# Reading the interface between a minibinder and a tail assembly chaperone

An arginine stands out on one loop of the target, a tail assembly chaperone, bringing positive charge to a site rich in aspartate and glutamate. Facing it is a helical minibinder of 94 residues. Every structure here is computed, and every statement about binding is a prediction drawn from a modeled interface, not a measurement.

Target sequence: MEAIKLDIDTAVKLINDAIEERGEDYVYPKEPGRDCLYVHTDSVWDPDEEEYVYSEGTTPGCLVGLAFAKAGVPLEEFAPFEGSDAEALIDGFEAKGIVTDVDPKVKNLLYRAQFLQDSGSSWGQARKAAYAESLGCNPDGTMIDGN

Starting binder: MSEKEKLERLVEYLNRVIAEGLAEEYGEEAAREIAERANAKVEKRFKKLSGDESAYQFVREVLEEFAIAAEERGLELGFRYDIKKAARDFLRSQ

Folding the sequences together gives this model.
Amino acid sequence: MEAIKLDIDTAVKLINDAIEERGEDYVYPKEPGRDCLYVHTDSVWDPDEEEYVYSEGTTPGCLVGLAFAKAGVPLEEFAPFEGSDAEALIDGFEAKGIVTDVDPKVKNLLYRAQFLQDSGSSWGQARKAAYAESLGCNPDGTMIDGN
Amino acid sequence: MSEKEKLERLVEYLNRVIAEGLAEEYGEEAAREIAERANAKVEKRFKKLSGDESAYQFVREVLEEFAIAAEERGLELGFRYDIKKAARDFLRSQ
């Protein structure tokens, strides 16, 4: 796959597309005080080997995970970064050539959206606050005046 | 330095960061008791490392054990993203 140019316009599109899929009111299901998972995995008993086999991942999980999955990132690429914040994920993807031309504001944006999601905000609330704080814009992309 | 030695240093660092945060939030006694309980479990998980795990997967396990230990006392580990940032900064310095 071609590397994803991770500029502001692309990041906004990926976040908006993920929210379109699950809805603005969607609250990521996790235990209080726990972290999200980029990808949800499953396990299957292998009777021939008499052991459990863990799949790399079966479905995109959290907001950042779904956003990158919709951009075409293979689900197995997330595994080394489960437990990281989104800045570490993006740095890792950049080092592997999965993303390029990373805008520093995008790293902050995805970190902030992830933080708010894990704090219990709906994805719409997380987007609104992260766009305002990291980009200075409304969810529709228009600039917030009055700074 | 071996990958196992790097993880040992990471664990020592995270223990200090988490214990300091808990002491600030809930007091020294609670912080000590939570850390002692979490560290016993973390040591068991650390012995199970195959060498193929990423450091971040181990950070997740450490955070989980501290969260469980805090919950046993009716408390919440609420500064998790500060800890993730500290882990990221530590690993970058290696």

The target's arginine, Arg34, begins paired with Glu64 and Glu71 on the binder's helix 3, while helix 4 offers basic side chains to the target's acids. Each trial edits the incumbent, the best design so far.

## Helix 4 and the supporting helices

Trial 1 changes binder Arg80 to Ala and Arg92 to Glu, and the pair is predicted to weaken binding greatly. Arg80 lies against target Gly33, Arg34 and Asp35, hydrogen bonding to the glycine's backbone and forming a salt bridge with the aspartate. Arg92 pairs with target Asp91, though near the like charge of Lys107. The variant has no reliable pose. Losing both salt bridges is a plausible cause, but the edits cannot be judged separately.

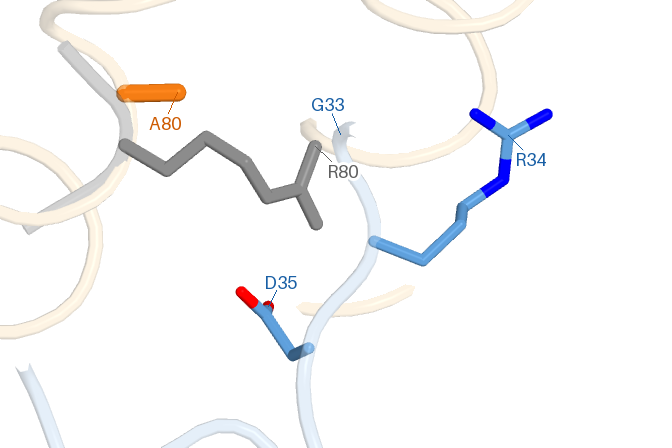
Binder Arg80 to Ala, laid onto the earlier pose near target Gly33, Arg34 and Asp35, with the old side chain gray, the new one orange and target residues blue. Each close-up shows one of several predicted models, with close polar atoms joined by dashes; some don't hold up in repeat predictions, and the text doesn't count them.

Trial 2 changes Lys6 to Arg and Asn39 to Asp, and the variant's predicted grip is far looser than before. These binder positions, on helices 1 and 2, make no steady contact with the target, so contacts do not explain why the model cannot place the variant. The starting design remains the incumbent.

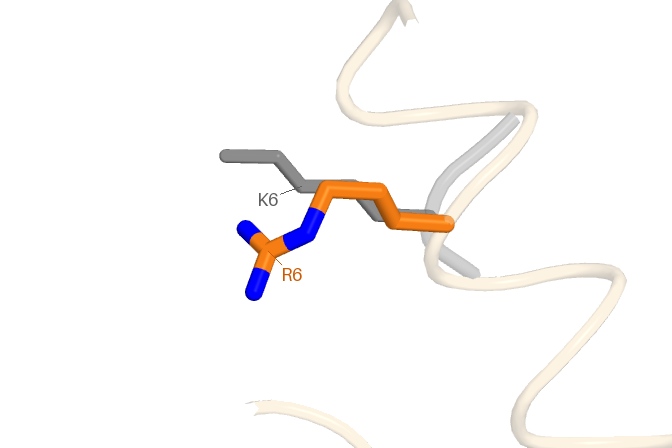
Binder Lys6 to Arg, laid onto the earlier pose, with no target residue close enough to draw.

## The strands around target Trp45

In trial 3, the likely effect of Leu49 to Ala with Glu65 to Phe is that binding gets stronger. Binder position 49, in a loop, has no steady target contact either way. On helix 3, Glu65 has none either, but Phe65 rests against target Trp45 and Glu50. Binder Arg60 and Glu64 also pick up target Tyr52, while Arg60 leaves Leu37 and Arg80 leaves Arg34. Exchanging an acid for a ring beside a tryptophan could account for the gain, although Ala49 may contribute. Both edits are carried forward.

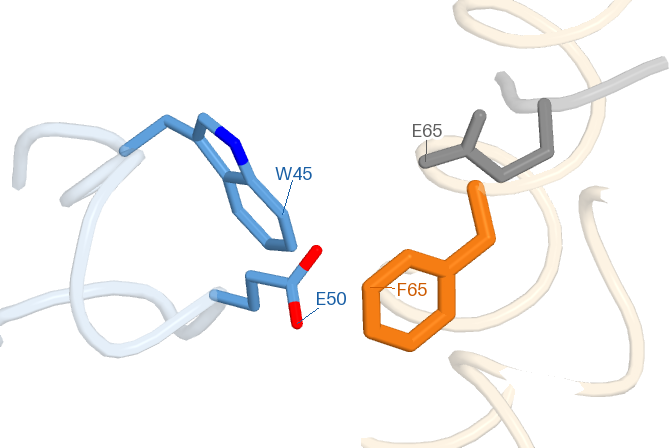
Binder Glu65 to Phe, with target Trp45 and Glu50.

In trial 4, with Glu61 to Arg and Ile68 to Met, the modeled interaction is roughly preserved. Both original helix 3 residues only graze the target. Arg61 reaches the backbone of target Tyr52 and the side of Tyr54, and Met68 meets Trp45. Among other rearrangements, however, binder Glu64 loses its salt bridge to Arg34. Gains and losses may simply cancel, and neither edit is kept.

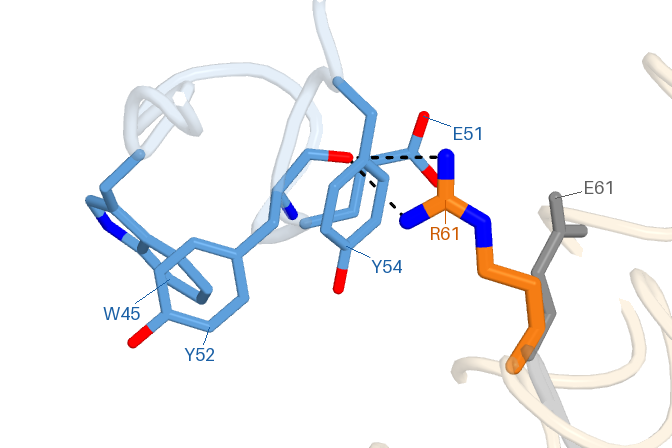
Binder Glu61 to Arg, with target Trp45, Glu51, Tyr52 and Tyr54.

## The target's Pro80 to Asp85 loop and nearby helices

In trial 5, the binder with Ser54 to Tyr and Ala67 to Phe is predicted to fall far short of the incumbent. Ser54, in the loop before helix 3, touches target Pro80 and hydrogen bonds to its backbone. Ala67, on helix 3, just brushes target Gly33 and Arg34. No convincing complex emerges. Either large ring could crowd a space that suits a small residue.

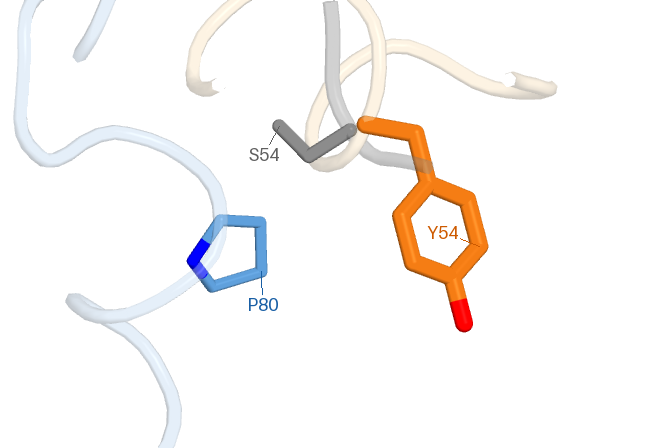
Binder Ser54 to Tyr, laid onto the earlier pose beside target Pro80.

Trial 6, Arg88 to Tyr, sharply weakens predicted binding. From the binder's helix 4, Arg88 lies against target Ala88 and forms salt bridges with both Asp85 and Glu87. With tyrosine, the pose becomes uncertain. Arginine's charged tip can serve two carboxylates at once, which a neutral ring probably cannot make up for.

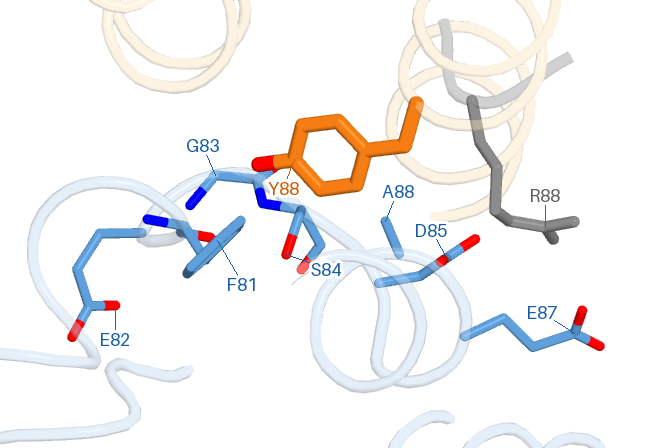
Binder Arg88 to Tyr, laid onto the earlier pose beside target Phe81 through Asp85, Glu87 and Ala88.

Trial 7 changes Arg60 to Trp, and the computed grip is much looser than the incumbent's. This helix 3 arginine fits against target Tyr52, Glu82 and Gly83, whereas the tryptophan variant has no dependable placement. A slender, flexible, positive side chain seems to suit this acidic neighborhood better than a broad, rigid one.

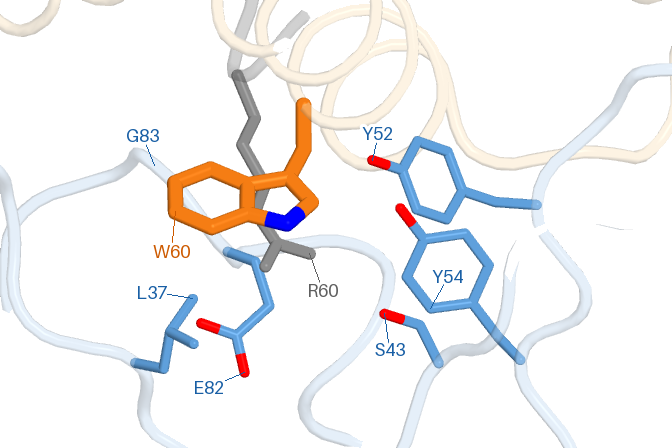
Binder Arg60 to Trp, with target Leu37, Ser43, Tyr52, Tyr54, Glu82 and Gly83.

In trial 8, the expected effect of Phe65 to Arg with Arg88 to Tyr is much weaker binding. The edits remove the ring beside target Trp45 and the charge between Asp85 and Glu87, and the model settles on no trustworthy pose. Because Tyr88 alone does the same, this says little about arginine at binder position 65.

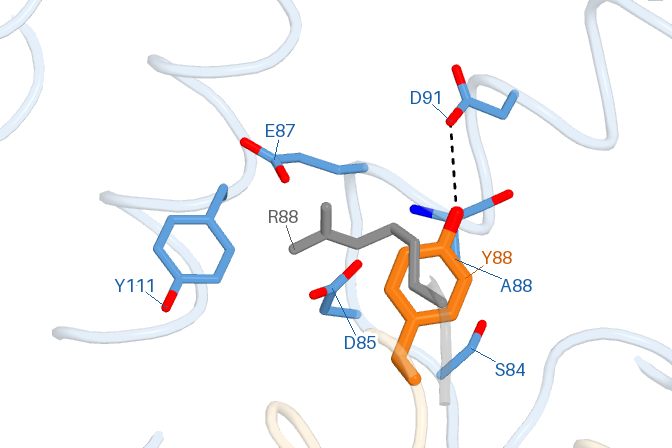
Binder Arg88 to Tyr, with target Ser84, Asp85, Glu87, Ala88, Asp91 and Tyr111.

In trial 9, with Tyr81 to Leu, the predicted interaction is severely weakened. Binder Tyr81, on helix 4, nestles among target Asp85, Tyr111, Gln114, Phe115 and Asp118, and hydrogen bonds to Asp118. The leucine variant cannot be placed with confidence. Leucine is hydrophobic but lacks the ring and hydroxyl, so this pocket likely asks for more than a greasy side chain.

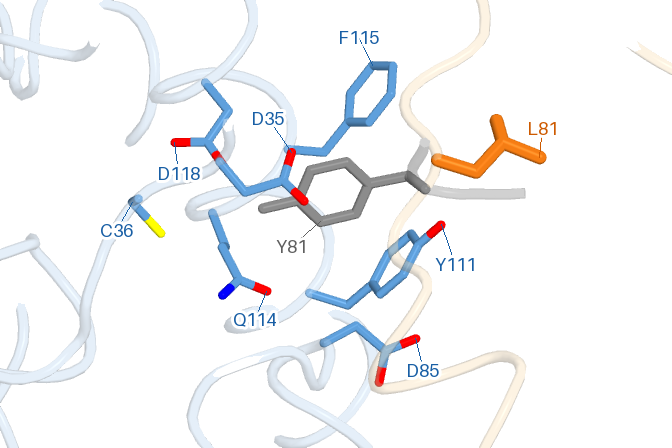
Binder Tyr81 to Leu, laid onto the earlier pose among target Asp35, Cys36, Asp85, Tyr111, Gln114, Phe115 and Asp118.

In trial 10, the binder with Gln57 to Pro is predicted to outbind the incumbent. Gln57 hydrogen bonds to the backbone of target Ala79, while Pro57 packs against Pro80 instead. Binder Ser54 loses its hydrogen bond, but Arg60 regains target Leu37 and Arg80 regains Arg34. Proline disrupts the middle of a helix yet is often welcome in the first turn, as here in helix 3, where it may add rigidity as well as nonpolar contact. Pro57 joins the incumbent.

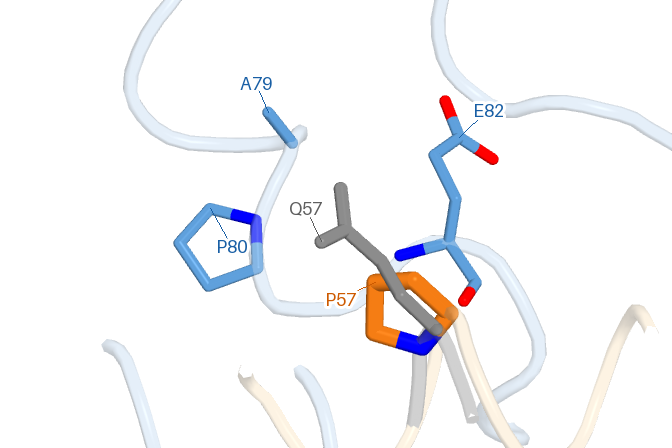
Binder Gln57 to Pro, with target Ala79, Pro80 and Glu82.

Trial 11, Ser54 to Lys, greatly weakens modeled binding. The serine touches target Pro80, but the lysine finds no lasting partner and the binder shifts. Binder Glu71 loses its salt bridge to Arg34, and Glu76 and Arg80 stop packing against Gly33. As with the tyrosine of trial 5, a larger side chain may fit poorly here.

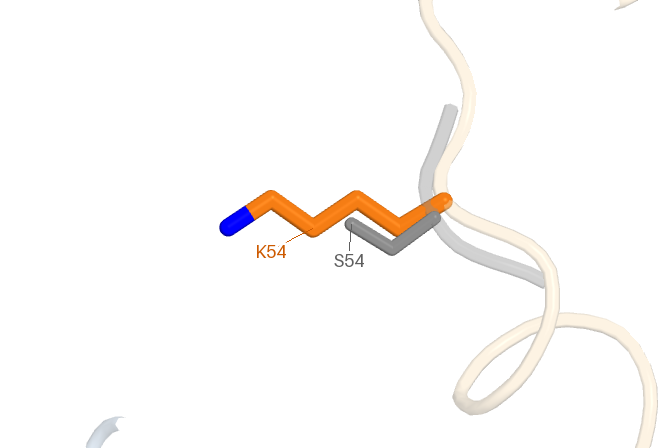
Binder Ser54 to Lys, with the old binder laid onto the new pose and no target residue close enough to draw.

## Around the rim of the site

Trial 12 changes Phe65 to Leu, and the predicted grip is far looser than before. Phe65 now rests on target Trp45, and leucine touches both Trp45 and Glu50. On helix 4, binder Tyr81 loses target Asp85, and Lys84 trades its hydrogen bond to Gly83 for contact with Ser84. The local contacts do not explain so large a drop, though a flat ring may seat the binder better than a branched chain.

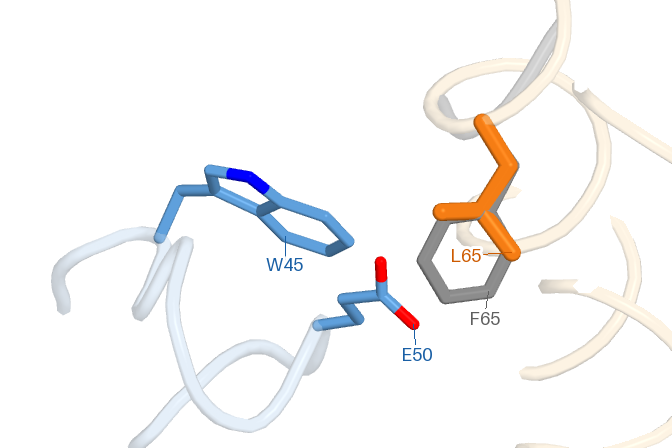
Binder Phe65 to Leu, with target Trp45 and Glu50.

In trial 13, the likely effect of Glu76 to Asp is that binding gets weaker. From the binder loop before helix 4, Glu76 touches target Gly33 and hydrogen bonds to its backbone. Asp76 makes no steady contact, and binder Arg92 loses a salt bridge to Glu87. Aspartate keeps the charge but is one carbon shorter, so reach is probably what matters.

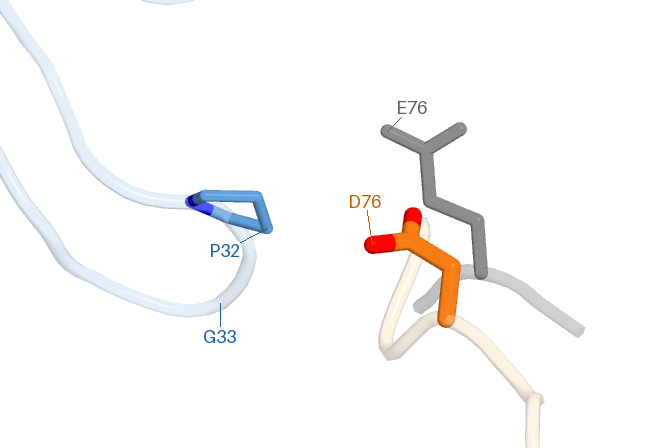
Binder Glu76 to Asp, with target Pro32 and Gly33.

In trial 14, with Lys41 to Glu, the computed interaction is greatly weakened. Lys41, on the binder's helix 2, only skims target Glu50, yet the variant has no reliable pose. That slight contact hardly explains the result, although a new negative charge could be repelled by the target's run of acids from Asp48 to Glu51.

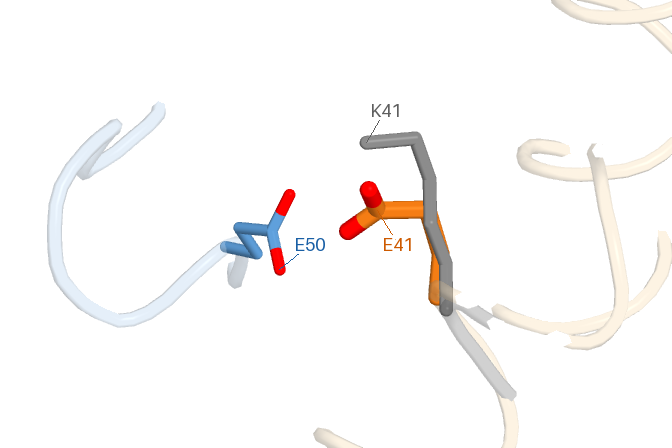
Binder Lys41 to Glu, laid onto the earlier pose near target Glu50.

In trial 15, the binder with Tyr56 to Val is predicted to underperform the incumbent by a wide margin. On helix 3, Tyr56 spreads across target Phe81, Gly83, Ser84 and Ala88. With valine, the model finds no convincing arrangement. The short side chain presumably cannot cover this surface, and it is also less favorable in a helix.

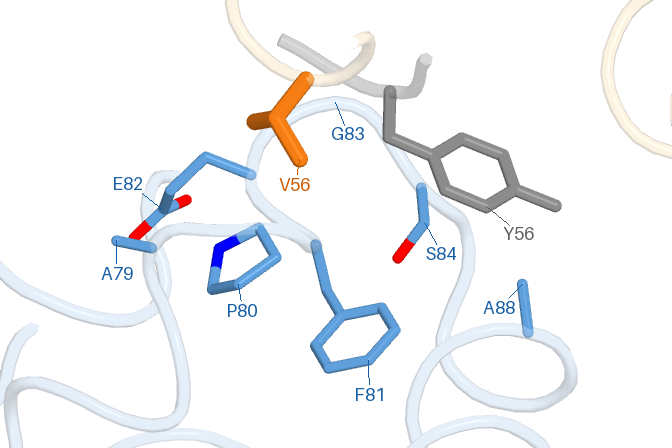
Binder Tyr56 to Val, laid onto the earlier pose beside target Ala79 through Ser84 and Ala88.

## The whole interface

The best design comes from trial 10 and carries Leu49 to Ala, Gln57 to Pro and Glu65 to Phe. It is predicted to bind far better than the start, with a confidently modeled interface.

Final binder: MSEKEKLERLVEYLNRVIAEGLAEEYGEEAAREIAERANAKVEKRFKKASGDESAYPFVREVLEFFAIAAEERGLELGFRYDIKKAARDFLRSQ

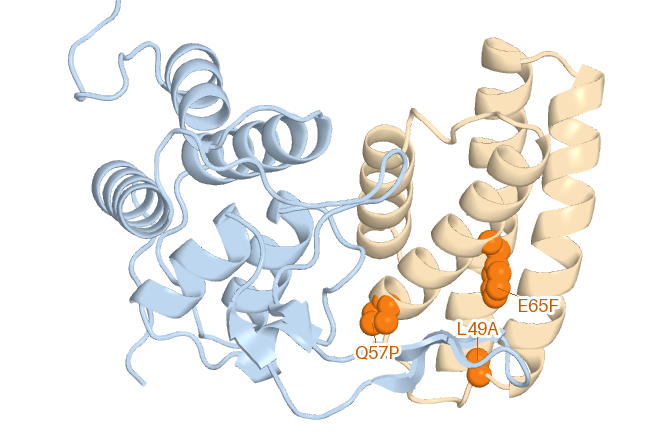
The whole final complex, with the target pale blue, the binder pale orange and the side chains that differ from the start as orange spheres.

The predictions favor aromatic binder residues at three places: Tyr56 over target Phe81 and Gly83, Phe65 against Trp45, and Tyr81 beside Tyr111, Phe115 and Asp118. Next to target Pro80, they favor proline at binder position 57 and a small serine at 54.

Around these, the models prefer long, charged side chains. Binder Arg88 pairs with target Asp85 and Glu87, Arg60 lies over Leu37 and Gly83, and Glu76 reaches Gly33. Binder Arg80, Lys84 and Arg92 also meet target acids, and Glu64 and Glu71 hold Arg34, though none of these five is tested alone. The predictions argue against swapping the three rings for smaller aliphatic residues, putting rings at binder positions 60 or 88, enlarging Ser54, shortening Glu76, or making position 41 acidic.